Substitutions in a minibinder against a Rhodomicrobium response regulator

The target is the receiver domain of a response regulator from Rhodomicrobium.

Target sequence: MRASLPTEPASERDDLKAENPIEGVRVFFVEDEVLVAMLMEDFLEELGCVVAASAHRVGAALQKIEQVKFDVAVLDINVAGETVTPVAEELERRSIPFIFASGYCGNVLDDRFAGRPLLIKPFGQADLAAALLKALAKPAE

The starting binder is a helical protein of 73 residues: QRYEELYRRALRVYEKKRRRLRRERGSRMSEADREFEREMDAKLEEARGMSYAGQWESLREMMRLFVEHVRQN

Co-folded model of the target and the binder:
């Protein structure tokens, strides 16, 4: 829970919760670069999200999916030289929404994931929020 | 311009990480730790003359070196 006590009464919080639809959203992300992972945590915390877990490798990510509950995932397309495809397939099997993050040039997304939101690195906090909202708006896919 | 905000946020995150290491080691800072700190300070100073995109790339490398230093020492 984030408290902004000097500025907003509780009833306005209920209305503002509709205006901040990702408050409390539990996010899992897969990223191998430490600075980017820490920055991702910083962005998510500022947005009011919960960092449910993160992973630096595809194998660890698959283990975390079995162990941790979350609402949406952010998947770096290339994780320490491995494609993130097995993670994306597992999330599809579980009907968990996700977005991709792609590095500058050279990353190729499989056509079967073409409908998923895509962030191009480097991205800012607002870009991340918009992509997460898009993913959450289509949870059945 | 878009790199300016990104770099400023990332720099705060990096510096917080460095401060935590210094606190955890305290008087146990080795000569290797002190040399590494001097090298990273020099890299930060060199980066100040770069574009924000260049500063961003330099910071990514410095964090990679930081992680490697901690693993080895």
């Amino acid at each position: 829970m984030r408290a902004s006590l000097p500025t907003e009464p509780a009833s306005e919080r209920d209305d503002l919760k509709a205006e901040n639809p990702i408050e409390g959203v539990r996010v899992f992300f897969v990223e191998d670069e430490v600075l980017v992972a820490m920055l991702m945590e910083d962005f998510l915390e500022e947005l009011g999200c919960v960092v449910a877990a993160s992973a630096h490798r595809v194998g660890a990510a698959l283990q975390k999916i079995e162990q941790v509950k979350f609402d949406v995932a952010v998947l770096d397309i290339n994780v320490a030289g491995e494609t993130v495809t097995p993670v994306a397939e597992e999330l599809e099997r579980r009907s968990i929404p996700f977005i991709f993050a792609s590095g500058y040039c050279g990353n190729v997304l499989d056509d079967r994931f073409a409908g998923r939101p895509l962030l191009i690195k480097p991205f800012g906090q607002a870009d991340l929020a918009a992509a997460l909202l898009k993913a959450l708006a289509k949870p059945a896919e | 311009q878009r790199y300016e905000e990104l770099y400023r946020r990332a720099l705060r995150v990096y510096e917080k990480k460095r401060r935590r290491l210094r606190r955890e080691r305290g008087s146990r800072m080795s000569e290797a730790d002190r040399e590494f700190e001097r090298e990273m300070d020099a890299k930060l100073e060199e980066a100040r003359g770069m574009s924000y995109a260049g500063q961003w790339e330099s910071l990514r490398e410095m964090m990679r070196l930081f992680v490697e230093h901690v693993r080895q020492n």

The target's site comprises helical residues Val34, Leu35, Val36, Met38, Leu39, Asp42, Phe43, Glu46, Gln125 and Asp127, with loop residues Glu33, Pro122, Phe123 and Gly124. The binder faces it with helices 1 and 3. All structures and binding outcomes here are computed predictions, not measurements.

Each mutant is made from and compared with the baseline, the best design so far. Substitutions always refer to the binder.

Q: In helix 1, Tyr3 rests on target Pro122, while Arg9 pairs with target Asp42, touches Phe43 and hydrogen-bonds to Gln125. What does p.Tyr3Phe + p.Arg9Lys do?

A: The mutant is predicted to bind far worse. Phe3 keeps its contact, and Lys9 forms salt bridges with target Asp42 and Glu46 but loses Gln125. Charge alone may not replace arginine's hydrogen bonding, though neither substitution is isolated.

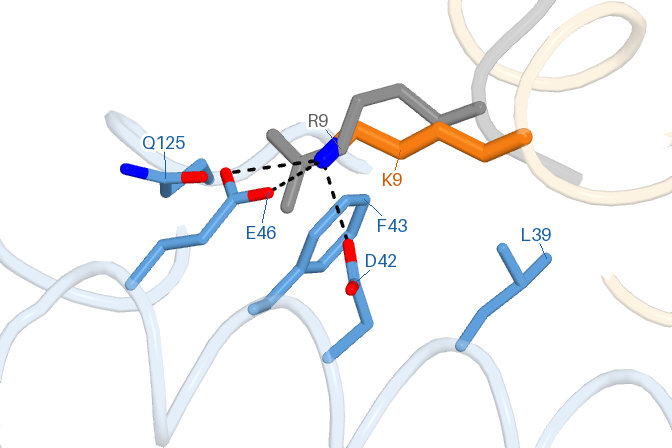
p.Arg9Lys near target Asp42, Glu46 and Gln125, with the old side chain gray, the new one orange and target residues blue. Throughout, dashed lines are the polar contacts of just the one model drawn; a bond that most other predictions lack is treated as absent in the text.

Q: Val13, in helix 1, lies against target Met38 and Asp42. How does p.Val13Ile fare?

A: It is predicted to improve binding and becomes the baseline. Ile13 also reaches target Leu39, while binder Leu6 shifts from Leu39 to Phe43. The extra carbon probably fills hydrophobic space.

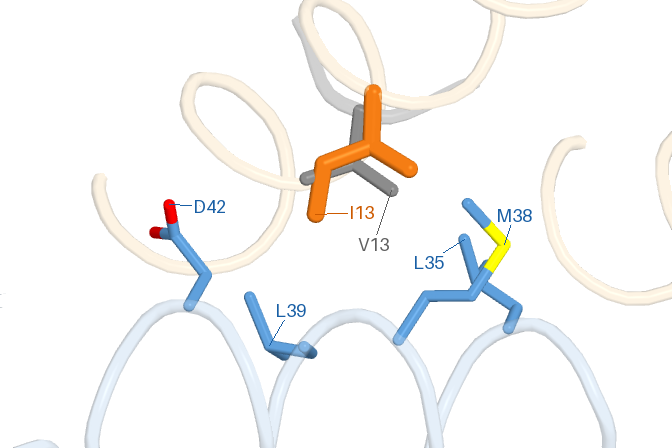
p.Val13Ile beside target Met38, Leu39 and Asp42.

Q: Arg2, in helix 1, only grazes target Pro122. Arg60, in helix 3, touches target Leu35 and forms a salt bridge with Glu33. What follows from p.Arg2Met + p.Arg60Lys?

A: Predicted affinity is higher, and both substitutions are carried forward. Met2 lies along target Pro122, Phe123 and Gly124. Lys60 keeps the packing without the salt bridge, binder Arg64 meets target Glu33, and Arg9 pairs with target Glu46. Either substitution could be responsible.

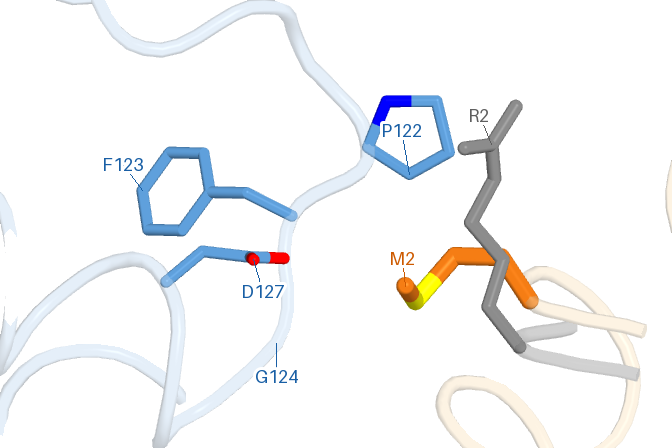
p.Arg2Met beside target Pro122, Phe123 and Gly124.

Q: Met2 covers that target loop, and Leu6 touches target Phe43 and Pro122. What about p.Met2Leu + p.Leu6Phe?

A: This pair is expected to hurt badly. Phe6 adds target Leu39 and Phe123, but Leu2 almost leaves the loop and binder Trp56 loses Leu39. The larger ring may displace its neighbors.

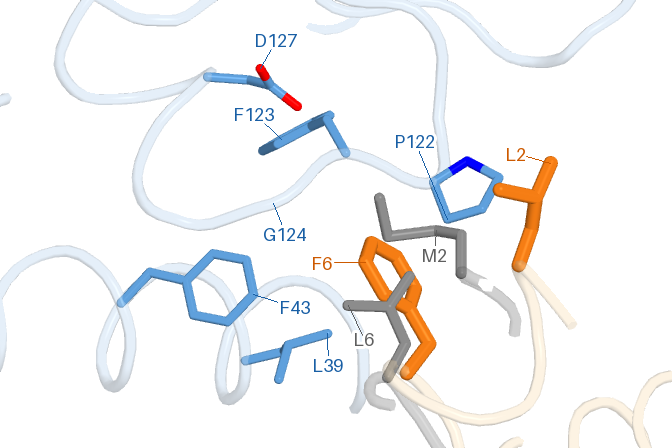
p.Met2Leu + p.Leu6Phe near target Leu39, Phe43, Pro122 and Phe123.

Q: Arg9 now engages target Leu39, Asp42, Phe43, Glu46 and Gln125. What is the effect of p.Arg9Trp?

A: Predicted affinity is much lower, and no reliable bound arrangement emerges. A bulky, uncharged ring cannot form salt bridges and probably suits this acidic patch poorly.

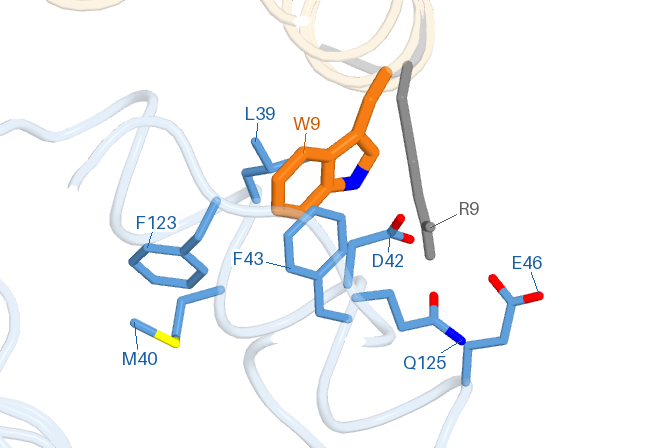
p.Arg9Trp laid onto the baseline's pose, near target Asp42, Phe43, Glu46 and Gln125.

Q: Leu6 sits against target Phe43 and Pro122. What happens with p.Leu6Asn?

A: Predicted binding is about the same, so the baseline stays. Asn6 touches target Leu39 and hydrogen-bonds to the Phe123 backbone, perhaps offsetting the lost packing and binder Arg9's lost bridge to Glu46.

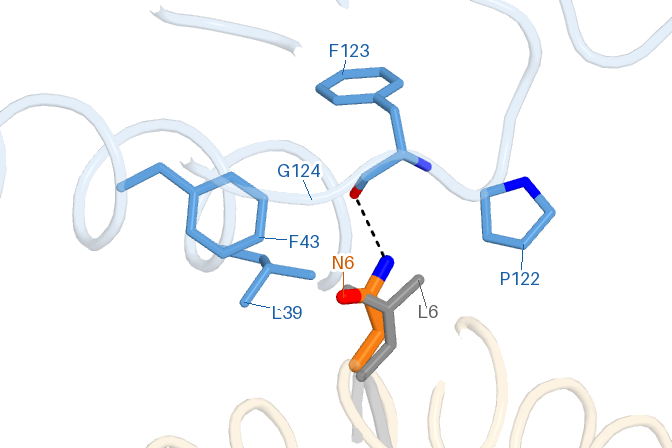
p.Leu6Asn near target Leu39, Phe43, Pro122 and Phe123.

Q: Leu6 has those same partners, and Ile13 touches target Met38, Leu39 and Asp42. How does p.Leu6Glu + p.Ile13Val compare?

A: It is predicted to bind far worse. Glu6 retains only target Pro122, and Val13 only Asp42. Undoing the earlier gain at position 13 probably contributes, as may placing a charge among hydrophobic residues.

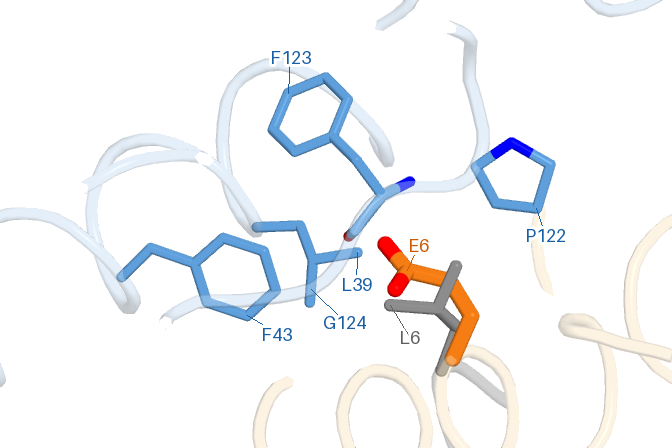
p.Leu6Glu near target Leu39, Phe43 and Pro122.

Q: Neither Ser51, in a loop, nor Gln72, in helix 3, steadily touches the target. What does p.Ser51Glu + p.Gln72Asn do?

A: Predicted affinity barely moves, probably because both new residues also stay off the interface.

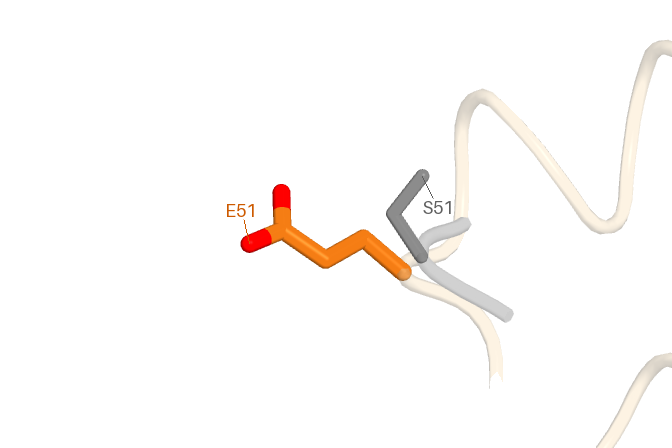
p.Ser51Glu, with no target residue close enough to draw.

Q: Trp56, in helix 3, covers target Leu35, Val36 and Leu39, while Leu6 meets target Phe43 and Pro122. What comes of p.Leu6Asn + p.Trp56Tyr?

A: The mutant is predicted to bind about as well as the baseline. Tyr56 keeps only target Leu39. Asn6 touches Leu39 and Pro122 and again bonds to the Phe123 backbone. Both positions seem to tolerate these smaller residues.

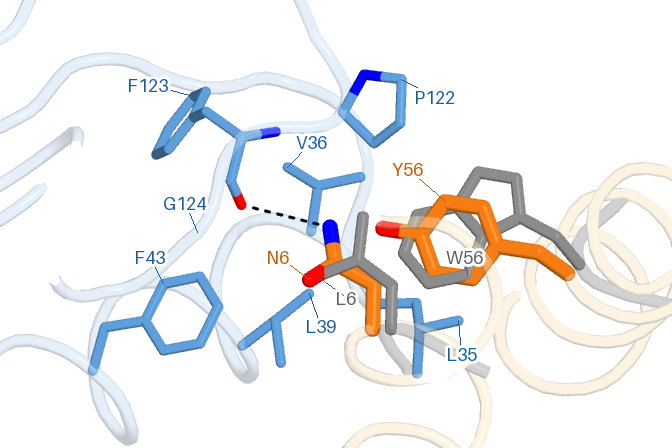
p.Leu6Asn + p.Trp56Tyr near target Leu35, Leu39, Pro122 and Phe123.

Q: With Trp56 on target Leu35, Val36 and Leu39, what does p.Trp56Tyr do alone?

A: It leaves predicted binding roughly unchanged and is not adopted here. Tyr56 touches only target Leu39, and binder Arg9 loses its hydrogen bond to Gln125. The contacts do not explain why these losses cost so little.

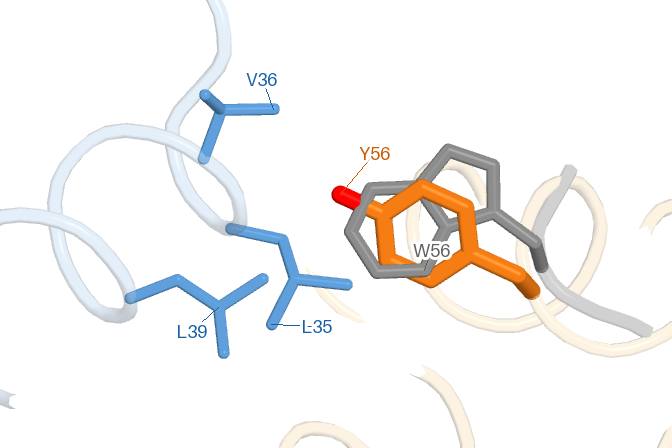
p.Trp56Tyr beside target Leu35, Val36 and Leu39.

Q: Tyr3 touches target Pro122, and Arg64, in helix 3, forms a salt bridge with target Glu33. What about p.Tyr3Thr + p.Arg64Ala?

A: The pair is predicted to impair binding. Neither shorter side chain holds a steady contact, and binder Arg9 loses its bridge to target Glu46. Weaker charge pairing is a plausible cause.

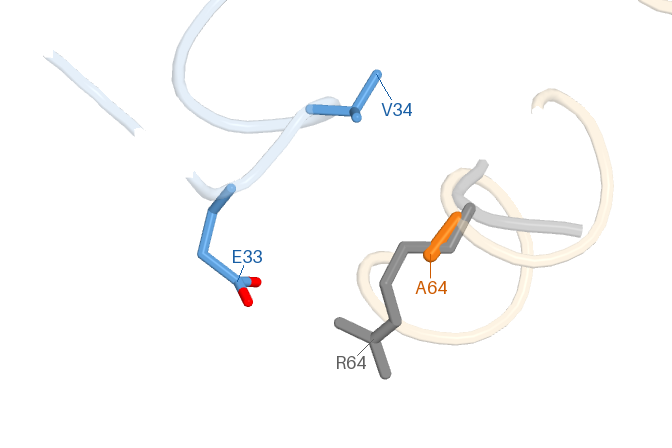
p.Arg64Ala near target Glu33 and Val34.

Q: Met63, in helix 3, lies on target Val34, Leu35 and Met38, and Arg64 pairs with target Glu33. How does p.Met63Phe + p.Arg64Asp fare?

A: Predicted affinity falls sharply. Phe63 keeps the same partners, but Asp64 merely brushes target Val34. Repulsion from Glu33 may contribute, even though binder Lys60 takes over the salt bridge.

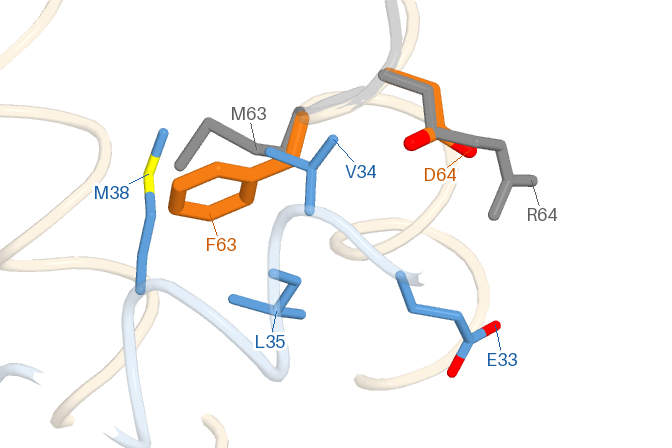
p.Met63Phe + p.Arg64Asp near target Glu33, Val34, Leu35 and Met38.

Q: Binder Lys16 (helix 1) and Met40 (helix 2) have no steady target partners, while Lys60 touches target Glu33 and Leu35. What follows from p.Lys16Arg + p.Met40Leu + p.Lys60Met?

A: The mutant is predicted to bind much worse. Arg16 gains a salt bridge with target Asp42, Leu40 stays clear, and Met60 keeps its packing. The contacts do not explain the drop, though losing positive charge beside Glu33 might.

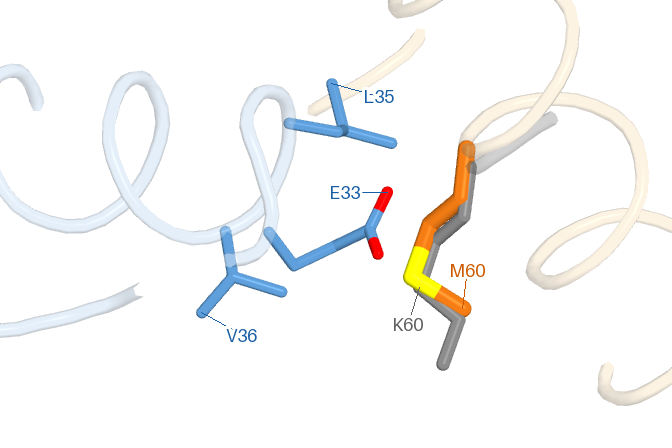
p.Lys60Met beside target Glu33 and Leu35.

Q: Leu6 meets target Phe43 and Pro122, Lys60 meets Glu33 and Leu35, and Met63 meets Val34, Leu35 and Met38. What does p.Leu6Met + p.Lys60Arg + p.Met63Ala do?

A: It is expected to hurt greatly. Arg60 bridges to target Glu33, but Ala63 loses Val34, and both Met6 and binder Met2 lose their target contacts. The start of helix 1 appears to lift away.

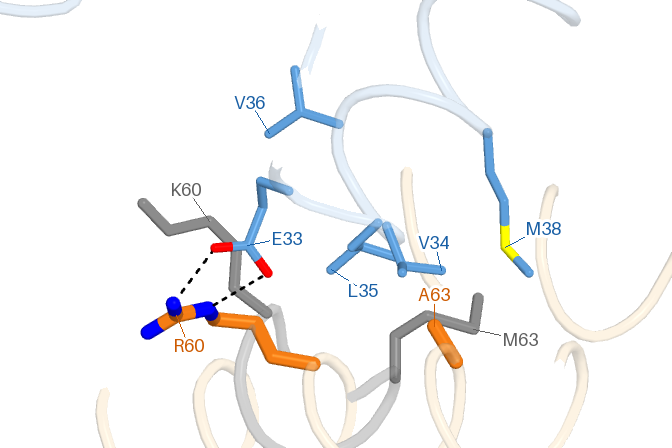
p.Lys60Arg + p.Met63Ala near target Glu33, Val34, Leu35 and Met38.

Q: Tyr3 touches target Pro122, Met63 covers Val34, Leu35 and Met38, and Val67, in helix 3, touches Val34. What about p.Tyr3Leu + p.Met63Ser + p.Val67Gln?

A: Little change in binding is predicted. Leu3 leaves the target, Ser63 keeps target Val34 and Leu35, and Gln67 keeps Val34. New packing of binder Ala10 on Leu39 and Arg64 on Val34 may compensate. This tolerance hints that Arg64 mattered more than Tyr3 in their earlier joint substitution.

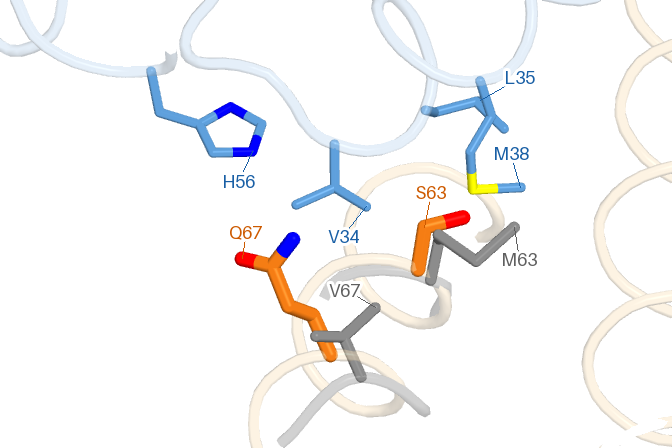
p.Met63Ser + p.Val67Gln near target Val34, Leu35 and Met38.

Q: Ala10, in helix 1, touches target Leu35, Met63 covers Val34, Leu35 and Met38, and Arg64 pairs with Glu33. How does p.Ala10Ile + p.Met63Leu + p.Arg64Leu compare?

A: Predicted affinity is far lower, and the binder cannot be placed reliably. Ile10 may crowd the interface and Leu64 cannot form a salt bridge, but the effects are not separable.

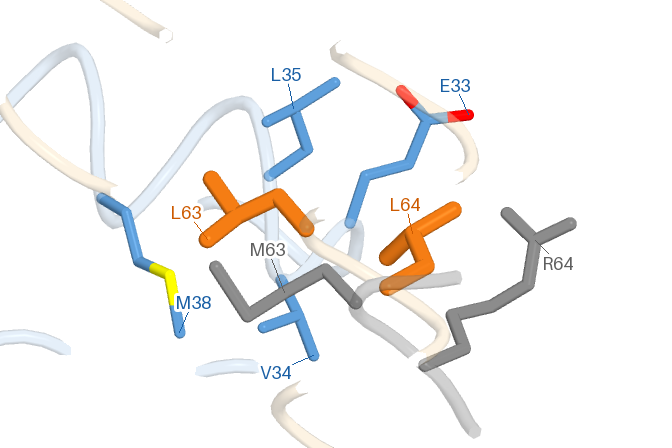
p.Met63Leu + p.Arg64Leu near target Glu33, Val34, Leu35 and Met38.

Q: Leu6 touches target Phe43 and Pro122, Arg9 pairs with Asp42 and Glu46, and Leu59, in helix 3, rests on Leu35. What comes of p.Leu6Tyr + p.Arg9Tyr + p.Leu59Lys?

A: Together they are predicted to impair binding severely, leaving the complex's arrangement uncertain. Losing Arg9 may suffice, and the bulk at 6 or charge at 59 could add to it.

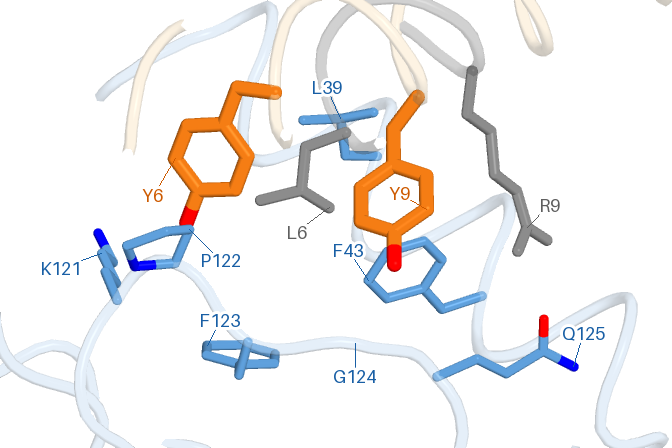
p.Leu6Tyr + p.Arg9Tyr near target Leu39, Phe43, Pro122 and Gln125.

Q: Met2 lies along target Pro122, Phe123 and Gly124, Ala10 touches Leu35, and Trp56 covers Leu35, Val36 and Leu39. What does p.Met2Arg + p.Ala10Gly + p.Trp56Tyr do?

A: The mutant is predicted to bind better and becomes the baseline. Arg2 packs against target Pro122 and Phe123 and forms a salt bridge with Asp127. Tyr56 touches Leu35 and Leu39, which Gly10 only skims. Since Tyr56 alone was neutral and the original Arg2 hardly reached the target, the combination may matter, perhaps with glycine letting helix 1 settle differently.

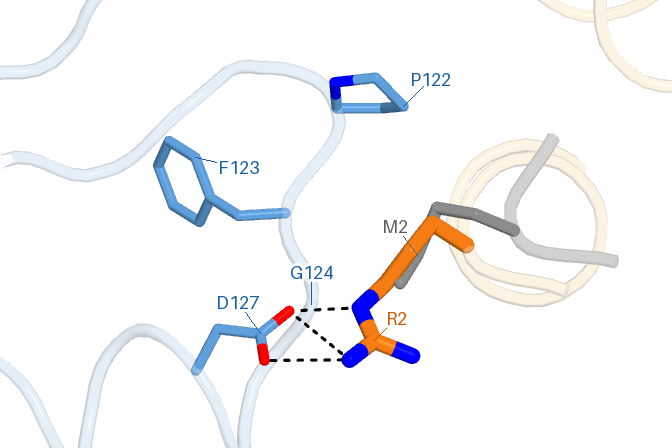
p.Met2Arg beside target Pro122, Phe123 and Asp127.

Q: Arg9 engages target Asp42, Phe43 and Gln125, and Lys60 touches Glu33 and Leu35. How does p.Arg9Tyr + p.Lys60Arg fare?

A: It is predicted to bind far worse. Tyr9 packs against target Leu39, Phe43 and Glu46 without arginine's salt bridge or hydrogen bond. Arg60 bridges to Glu33 but leaves Leu35. Losing Arg9 is the likelier cause, given the other mutants there.

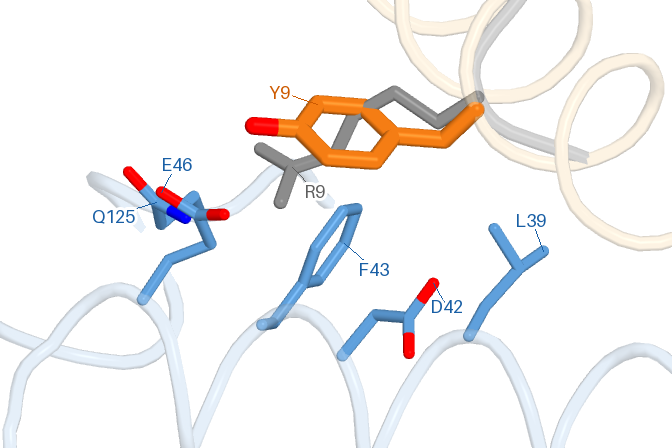
p.Arg9Tyr near target Leu39, Asp42, Phe43, Glu46 and Gln125.

The best design carries p.Ala10Gly + p.Val13Ile + p.Trp56Tyr + p.Arg60Lys, with position 2 back to arginine. It is predicted to bind far better than the start, with a confidently modeled interface.

Final sequence: QRYEELYRRGLRIYEKKRRRLRRERGSRMSEADREFEREMDAKLEEARGMSYAGQYESLKEMMRLFVEHVRQN

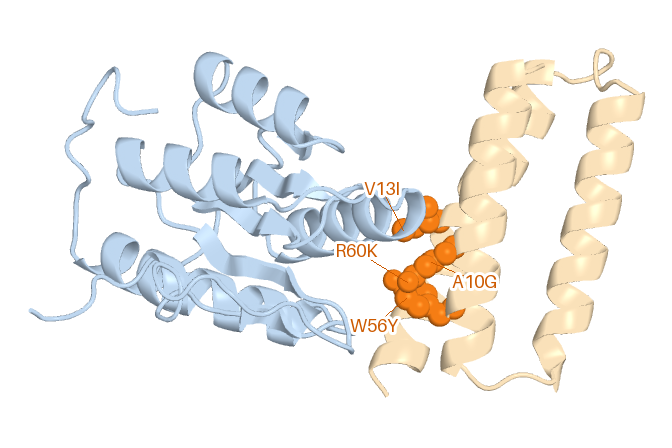
The final complex, with the target pale blue, the binder pale orange and side chains that differ from the start as orange spheres.

The predictions favor a binder that covers the target's hydrophobic Leu35, Met38 and Leu39 and meets the surrounding acids with positive charges. Binder Arg9, facing target Asp42 and Gln125, has the strongest support: every mutant replacing it is predicted to bind far worse. Arg64 and Lys60 suit target Glu33, and Arg2 can reach Asp127, though these were never changed singly.

For packing, the predictions favor isoleucine over valine at binder position 13, alongside a small residue at 10, tyrosine or tryptophan at 56, and leucine or asparagine at 6. Leu59 and Met63 complete the cover over target Leu35, although serine at 63 is tolerated in one combination. They argue against aromatic rings at 9 and, from combined substitutions only, against rings or an acid at 6, bulk at 10, and losing positive charge at 60 or 64.